Q: The target is a DUF4406 domain-containing protein, with this sequence: MIIYLSGPITGYPDGNRPAFAAAAARLSHDGHTVINPHDLFQEDERLLRWEDYMRVDLAALLTCDQVQLLPGWDASRGARLEKYVAEQLGMPVVEDTGAA

The starting minibinder is: SADEQLEIHPMIAEVVYEQIKGSPKFPQYKKDFDEGVAKMKAAAEKLIAAGDDEGALAILEKFLGEQIQVMREVKAQ

Predicted structure:
């Protein structure tokens, strides 16, 4: 499957990259293709508003088969929106416990 | 809130539309899409003004569902 990782970025150390990378590694080991939102952007971060990030993220999500929600998603505005869009698509949404 | 959803749904619909605007099998539908967004917003705004937030949300979700269906038909080719 092609799986989109959705989870909190803003306010986390290193944009929560370790949690995204760990989930991506687990899913890739199981034979899935993983869309990690951190891979969608370059270092030119100062210019993008929340809506600008969300447009890019949602475009990538639309190409996926499933959304996987990382711990802390429910306090993240972006992750909640991604869950809503996945639900409107009829796309399966799975919560990740973060356990290795 | 219905007001926040009215603001966000055009963005979501635009992202969905952008998936197909360059497709050789479905020529650019810019005019039809823009008219659809305007009608959707006007209908939702009218319902919000009447206090029918649930009806407004239903309009917004119905339009998004229609755009998703168009996208799926294009991509199935």
């Amino acid at each position: 499957m092609i799986i989109y990782l959705s989870g909190p970025i803003t306010g986390y150390p290193d944009g929560n990259r370790p949690a995204f990378a760990a989930a991506a590694a687990r899913l890739s080991h199981d034979g899935h293709t993983v869309i990690n939102p951190h891979d969608l952007f370059q270092e030119d971060e100062r210019l993008l508003r929340w809506e600008d990030y969300m447009r890019v993220d949602l475009a990538a999500l639309l190409t996926c088969d499933q959304v996987q929600l990382l711990p802390g998603w429910d306090a993240s505005r972006g992750a909640r929106l991604e869950k809503y869009v996945a639900e409107q698509l009829g796309m399966p949404v799975v919560e990740d416990t973060g356990a290795a | 809130s219905a007001d926040e959803q009215l603001e966000i749904h055009p963005m979501i619909a635009e992202v969905v539309y952008e998936q197909i605007k360059g497709s050789p099998k479905f020529p650019q539908y810019k005019k039809d899409f823009d008219e659809g967004v305007a009608k959707m917003k006007a209908a939702a705004e009218k319902l919000i003004a009447a206090g029918d937030d649930e009806g407004a949300l239903a309009i917004l979700e119905k339009f998004l569902g229609e755009q998703i269906q168009v996208m799926r038909e294009v991509k199935a080719q």

A: All structures and binding outcomes discussed here are computed predictions, not measurements.

Q: Does E61→P + L64→F + V70→Q in the binder undermine what the starting design already does well against the target?

A: Yes, it badly undermines predicted binding. All three mutations are in helix 3. Beforehand, L64 rests against target Q88, E61 grazes target Y84 and Q88, and V70 has no steady contact. The variant cannot be placed reliably on the target, and this step does not single out a culprit. The starting design remains the running best.

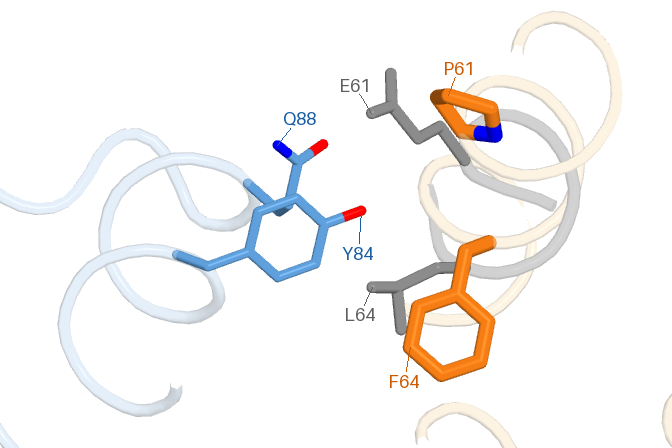
E61→P + L64→F laid onto the earlier pose near target Y84 and Q88, with old side chains gray, new ones orange and target residues blue. Dashes in these pictures mark polar contacts in a single prediction; the text goes by what most predictions agree on, which may be fewer bonds.

Q: Does the E14→P variant bind the target more tightly than the running best does?

A: No, it is predicted to bind far less tightly. E14, in helix 1, forms a salt bridge with target R55. Proline has no charge to offer the arginine and lacks the backbone hydrogen that helical hydrogen bonding uses. Either could explain why no convincing complex emerges.

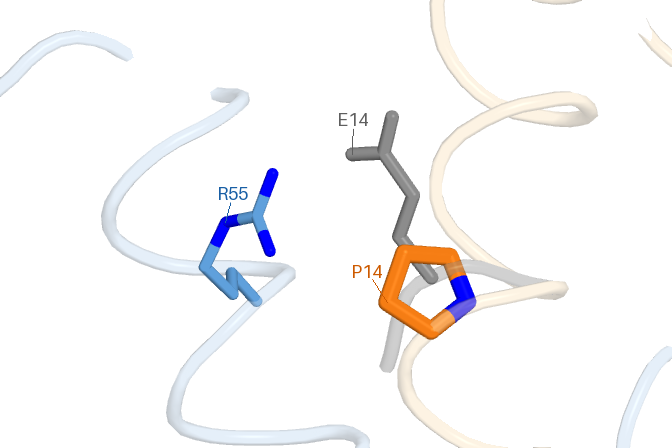
E14→P beside target R55.

Q: Does E61→P alone cost us anything in binding?

A: Yes, predicted binding drops. Proline sits against target Y84 and Q88, which the glutamate only brushed. Binder E4 and E7 gain salt bridges to target R80 and R77 respectively, and binder Q5 meets target Y84. However, binder H9, Q19 and I68 lose their packing against target Y84, L62 and Q88 respectively. Those losses may outweigh the gains, and the mutation is set aside.

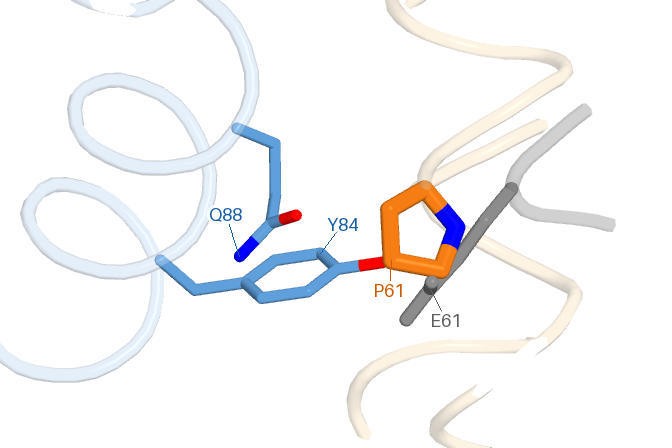
E61→P beside target Y84 and Q88.

Q: Hypothetically, would Q5→K + E14→K make this binder worse or better at binding the target?

A: Worse, by prediction, with no dependable bound arrangement. In helix 1, Q5 only skims target Y84, while E14 pairs with target R55. Lysine at 14 would face that arginine with a like charge, a plausible cause, though the two mutations are not separated.

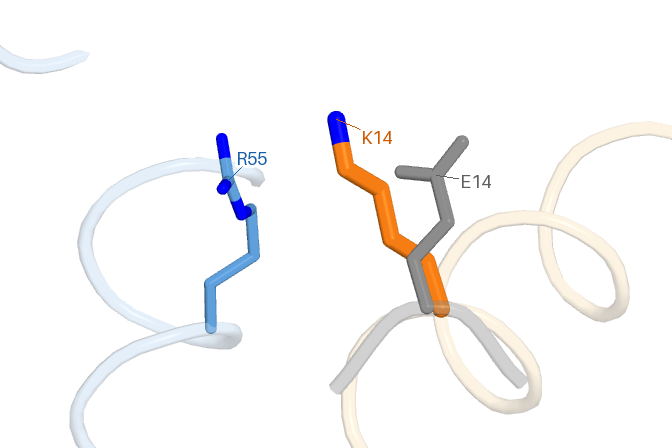
E14→K beside target R55.

Q: Does V16→M + L64→F undermine what the running best does well?

A: Yes, modelled binding falls sharply, and the binder's placement becomes uncertain. V16, in helix 1, just reaches target L62, and L64 lies against target Q88. This is another poor result involving L64→F, so the ring may be too bulky there, but the methionine could also contribute.

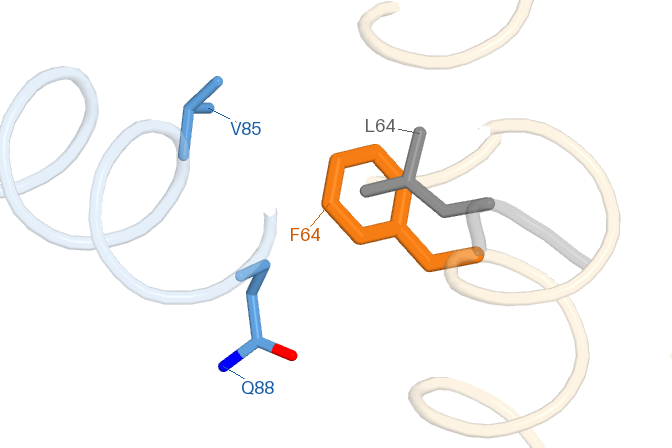
L64→F near target V85 and Q88.

Q: Does the M11→L variant hold the target more tightly than the running best?

A: No, less tightly in the prediction. M11, in helix 1, nestles against target E51, M54 and R55, whereas the leucine variant has no trustworthy fit. Leucine is also hydrophobic, but shorter and branched, which suggests that this spot needs methionine's reach and flexibility.

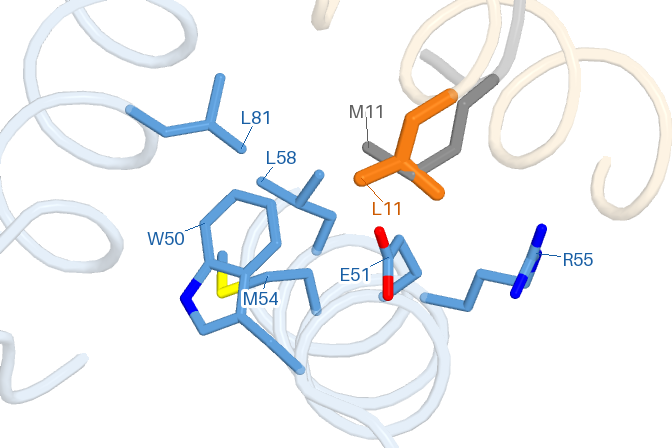
M11→L among target W50, E51, M54, R55, L58 and L81.

Q: Does E14→D + V16→F + F33→Y cost any binding?

A: No, it gains predicted binding and becomes the running best. Where valine hardly reached target L62, F16 lies against target L62, V85 and L89, a hydrophobic patch that suits a large nonpolar ring. D14 keeps the salt bridge to target R55. Position 33, in helix 2, has no steady contact either way, and binder M11 loses its packing on target E51. F16 is an appealing explanation, but this step cannot divide the credit.

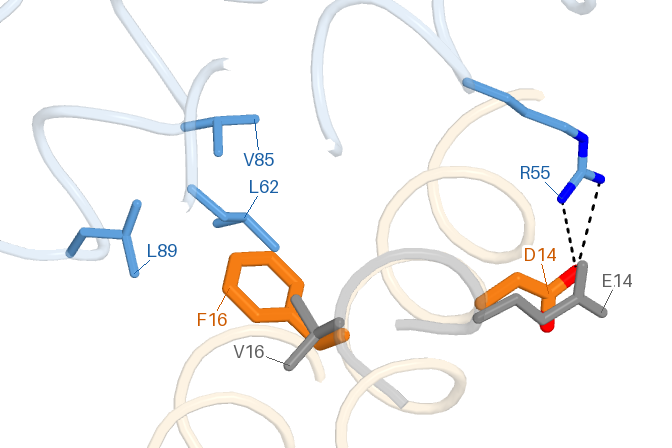
V16→F + E14→D with target R55, L62, V85 and L89.

Q: Would D32→V + E61→P make the new running best worse or better?

A: Much worse, according to the prediction, so neither is kept. D32, in helix 2, has no lasting contact with the target, and E61 lightly touches target Y84 and Q88. The variant has no reliable pose to inspect. E61→P was already unfavorable in the starting design, and valine, a poor helix former, may add strain.

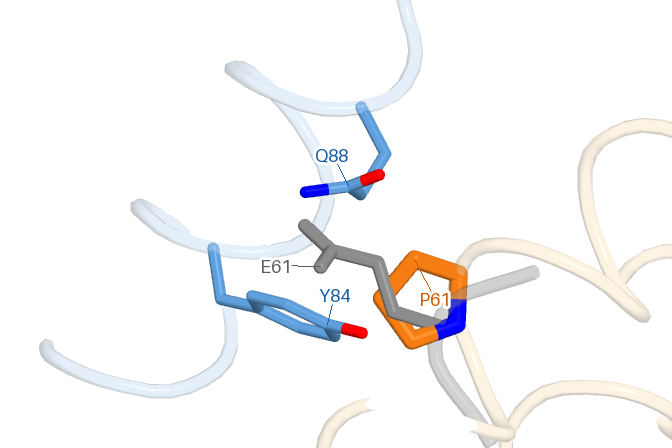
E61→P laid onto the earlier pose near target Y84 and Q88.

Q: Does E7→R + L64→F + R72→M undermine the running best?

A: Yes, predicted binding suffers greatly, and no clear binding mode remains. Binder E7 sits near the like charge of target E51, so arginine looks reasonable there. But L64 packs against target Y84 and Q88, and R72 hydrogen-bonds to the backbone of target L89, a bond that methionine's side chain cannot donate. Either helix 3 mutation could outweigh any relief at position 7.

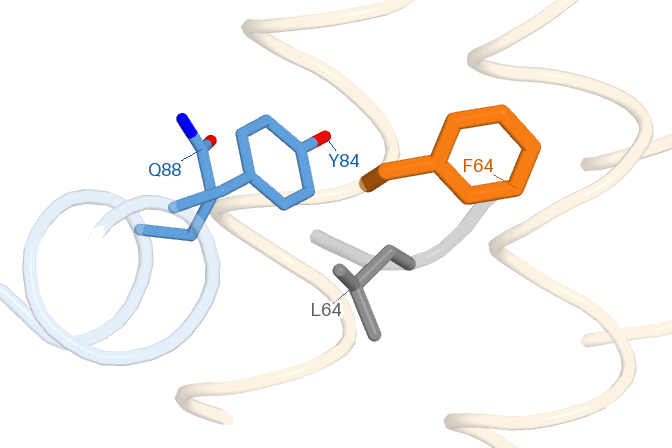
L64→F beside target Y84 and Q88.

Q: Does the Y17→L variant bind more tightly than the running best?

A: Yes, it is computed to bind more tightly, and it is carried forward. Neither residue at this helix 1 position steadily touches the target, and neighboring F16 even loses its packing on target V85. The contacts do not explain the gain; leucine may simply suit the binder's own fold better.

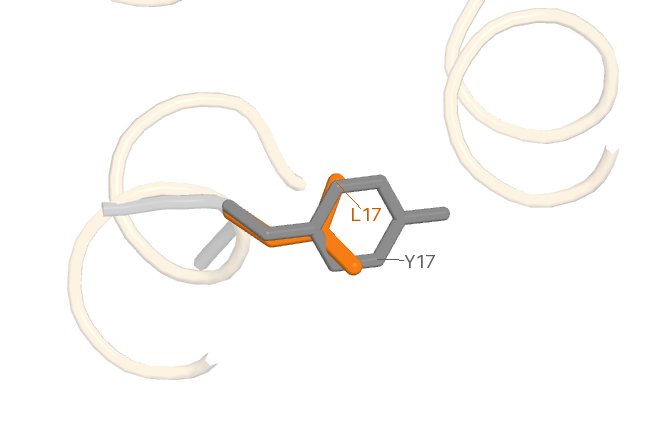
Y17→L, with no target residue close enough to draw.

Q: Does L6→V + Q69→R cost us anything in binding?

A: Yes, it loses predicted binding and is dropped. Neither original residue has a steady target contact. R69, in helix 3, adds a hydrogen bond to target Q88, but the binder shifts. Its I8 and M11 now meet target E51, and its I12 meets target W50. Meanwhile I8 leaves target L81, and binder H9 loses both its hydrogen bond and its packing with target Y84. The new contacts apparently do not repay those losses.

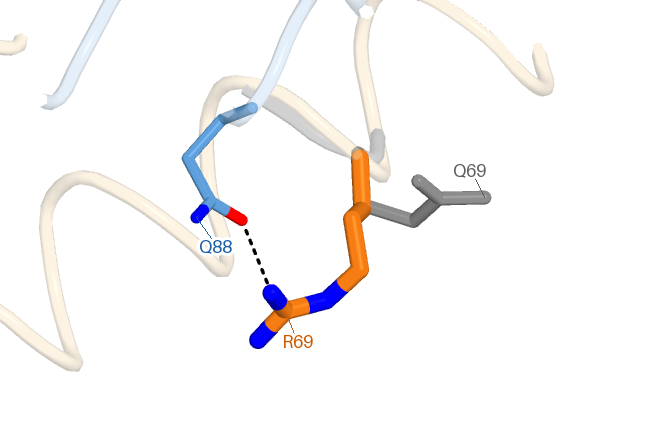
Q69→R beside target Q88, with the old binder laid onto the new pose.

Q: Hypothetically, would E61→D + I68→L make binding worse or better?

A: Far worse, as modelled. In helix 3, position 61 trades packing on target Y84 for a hydrogen bond to it. L68 keeps isoleucine's contact with target L89 but loses target Q88, as does binder L64. Binder M11 regains target E51. Looser packing along helix 3 may be responsible, though neither mutation is tested alone.

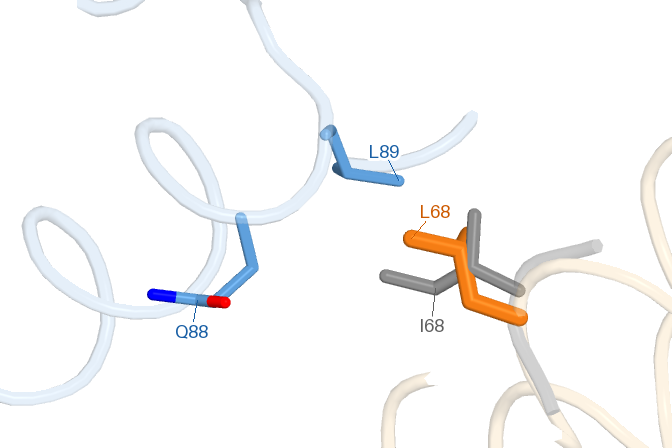
I68→L beside target Q88 and L89.

Q: Does E61→P + K62→P undermine what the running best already does well?

A: No, it is predicted to build on it, and both prolines join the running best. P61 lies against target Y84 as the glutamate did, and binder position 62 has no steady contact before or after. Binder F16 recovers target V85, while binder L64 loses target Q88. Earlier variants with E61→P fared worse, so its effect may depend on the neighboring proline or on the mutations kept since. The contacts do not settle which.

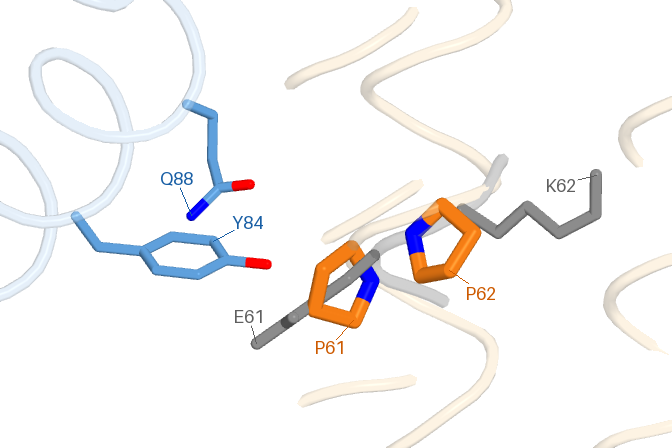
E61→P + K62→P near target Y84 and Q88.

Q: Does the F26→Y + A44→V variant bind more tightly than the running best?

A: No, it is expected to bind about as tightly. Both positions are in helix 2 and have no steady target contact in either form, which fits a neutral result. The running best stays as it is.

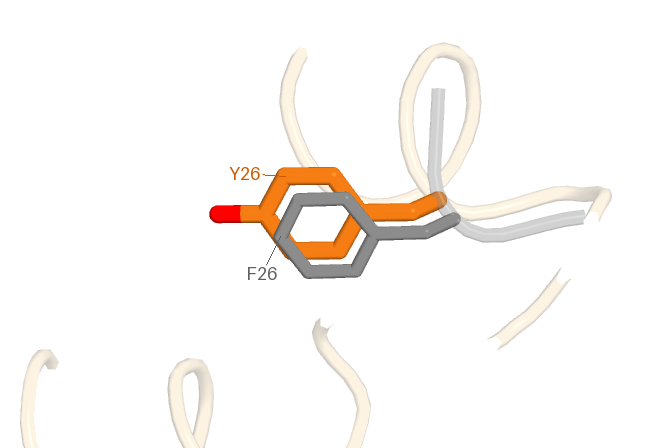
F26→Y, with no target residue near enough to show.

Q: Does V70→Q on its own cost any binding?

A: Yes, a great deal of predicted binding is lost. V70 makes no lasting contact with the target, yet the variant cannot be placed with confidence. Valine may help hold helix 3 against the rest of the binder, a job that polar glutamine would do poorly.

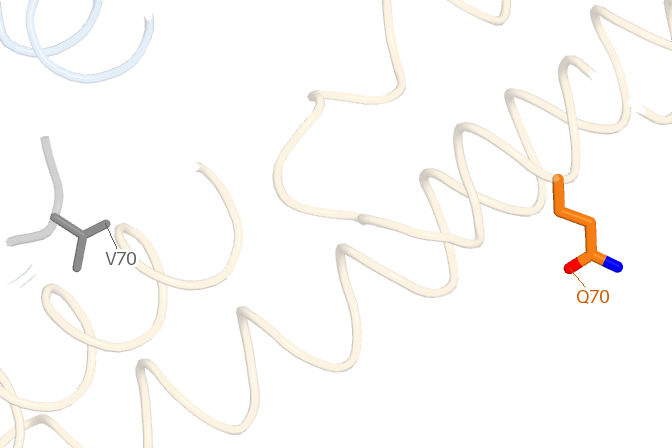
V70→Q laid onto the earlier pose, with no target residue close enough to draw.

Q: Would Q67→F + M71→L make this binder worse or better?

A: Much worse in the prediction. In helix 3, position 67 has no steady contact with either side chain. M71 grazes target L89, and L71 grazes target L62 and L89. So small a difference does not account for the drop, which might arise from packing within the binder.

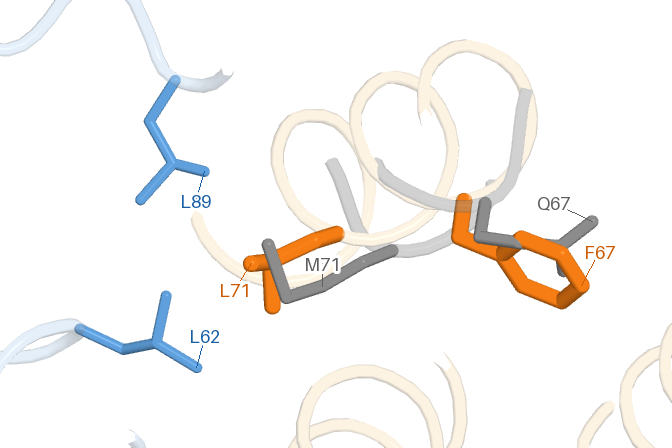
M71→L + Q67→F with target L62 and L89.

Q: Does P10→V + A42→E undermine the running best?

A: No, it improves predicted binding, and both mutations are kept. Neither position steadily touches the target before or after, so the contacts offer no explanation. Removing a proline between binder H9 and M11 might steady that part of helix 1, but E42 in helix 2 could matter too.

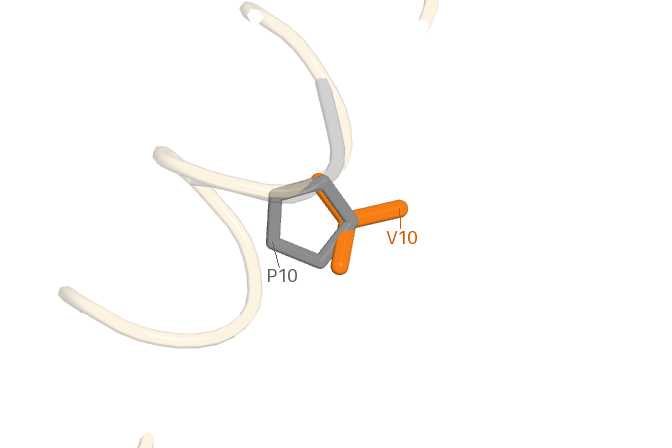
P10→V, with no target residue near enough to show.

Q: Does the M11→A variant bind more tightly than the running best?

A: No, far less tightly by prediction, with no credible bound pose. M11 rests against target M54, R55 and L58, and alanine's methyl group would leave most of that space empty. Together with the leucine result, this suggests that both size and shape matter here.

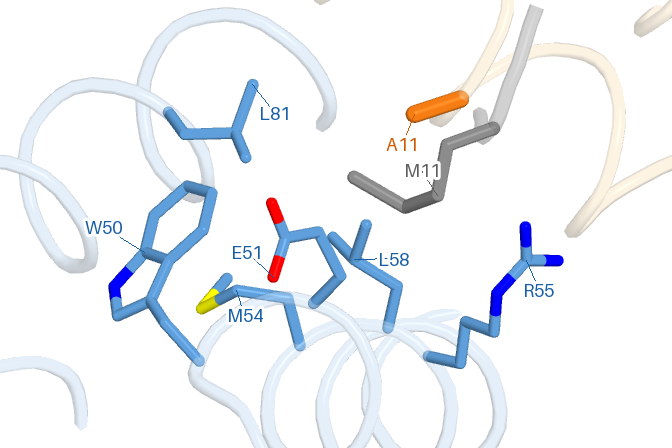
M11→A among target W50, E51, M54, R55, L58 and L81.

Q: Does D14→E cost us anything in binding?

A: Yes, computed binding weakens, so D14 stays. Both acids form a salt bridge with target R55, but the shorter aspartate may hold it with better geometry or less loss of flexibility. This step isolates one of three mutations that arrived together and shows that aspartate is favored, at least in the present design.

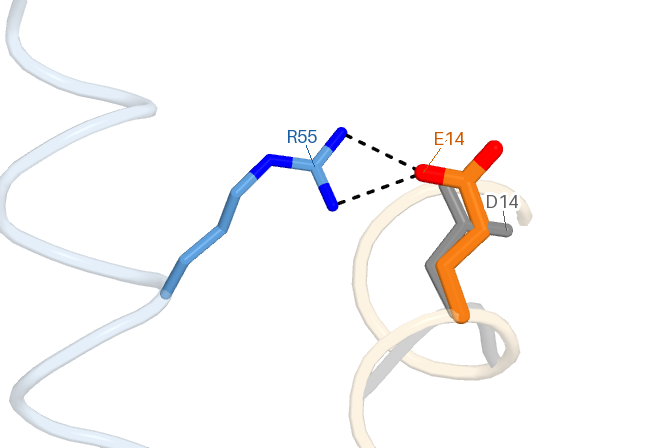
D14→E beside target R55.

Q: Which design comes out best overall?

A: The one carrying P10→V + E14→D + V16→F + Y17→L + F33→Y + A42→E + E61→P + K62→P. It is predicted to bind far better than the starting design, with a confidently modelled interface.

Its sequence is: SADEQLEIHVMIADVFLEQIKGSPKFPQYKKDYDEGVAKMKEAAEKLIAAGDDEGALAILPPFLGEQIQVMREVKAQ

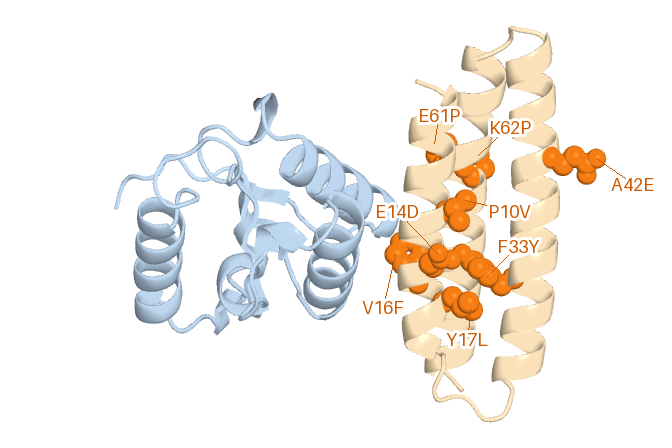
The whole final complex, with the target pale blue, the binder pale orange and side chains that differ from the start as orange spheres.

Q: What does this target want from a binder?

A: The predictions favor a hydrophobic face on helix 1. Binder I8 covers target W50 and L81, I12 covers target L81 and V85, and V15 covers target R55, L58 and A59. A long, flexible methionine at 11 fits target M54, R55 and L58. A large ring at 16 spans target L62, V85 and L89, although its benefit is never isolated. Polar residues border this face: binder D14 pairs with target R55, H9 hydrogen-bonds to and packs against target Y84, and Q19 rests on target L62.

On helix 3, they favor keeping aliphatic L64 against target Y84 and I68 against target Q88 and L89, with R72 donating a hydrogen bond to the backbone of target L89.

They disfavor leucine or alanine at binder position 11, losing the acid at 14, and glutamine at 70. Every variant with phenylalanine at 64 also fares badly, though always alongside other mutations, and proline at 61 appears to depend on context. Added polar contacts do not improve predicted binding in the steps where existing packing is lost. Positions without steady target contacts deserve care too, since the predictions favor leucine at 17 and valine at 70.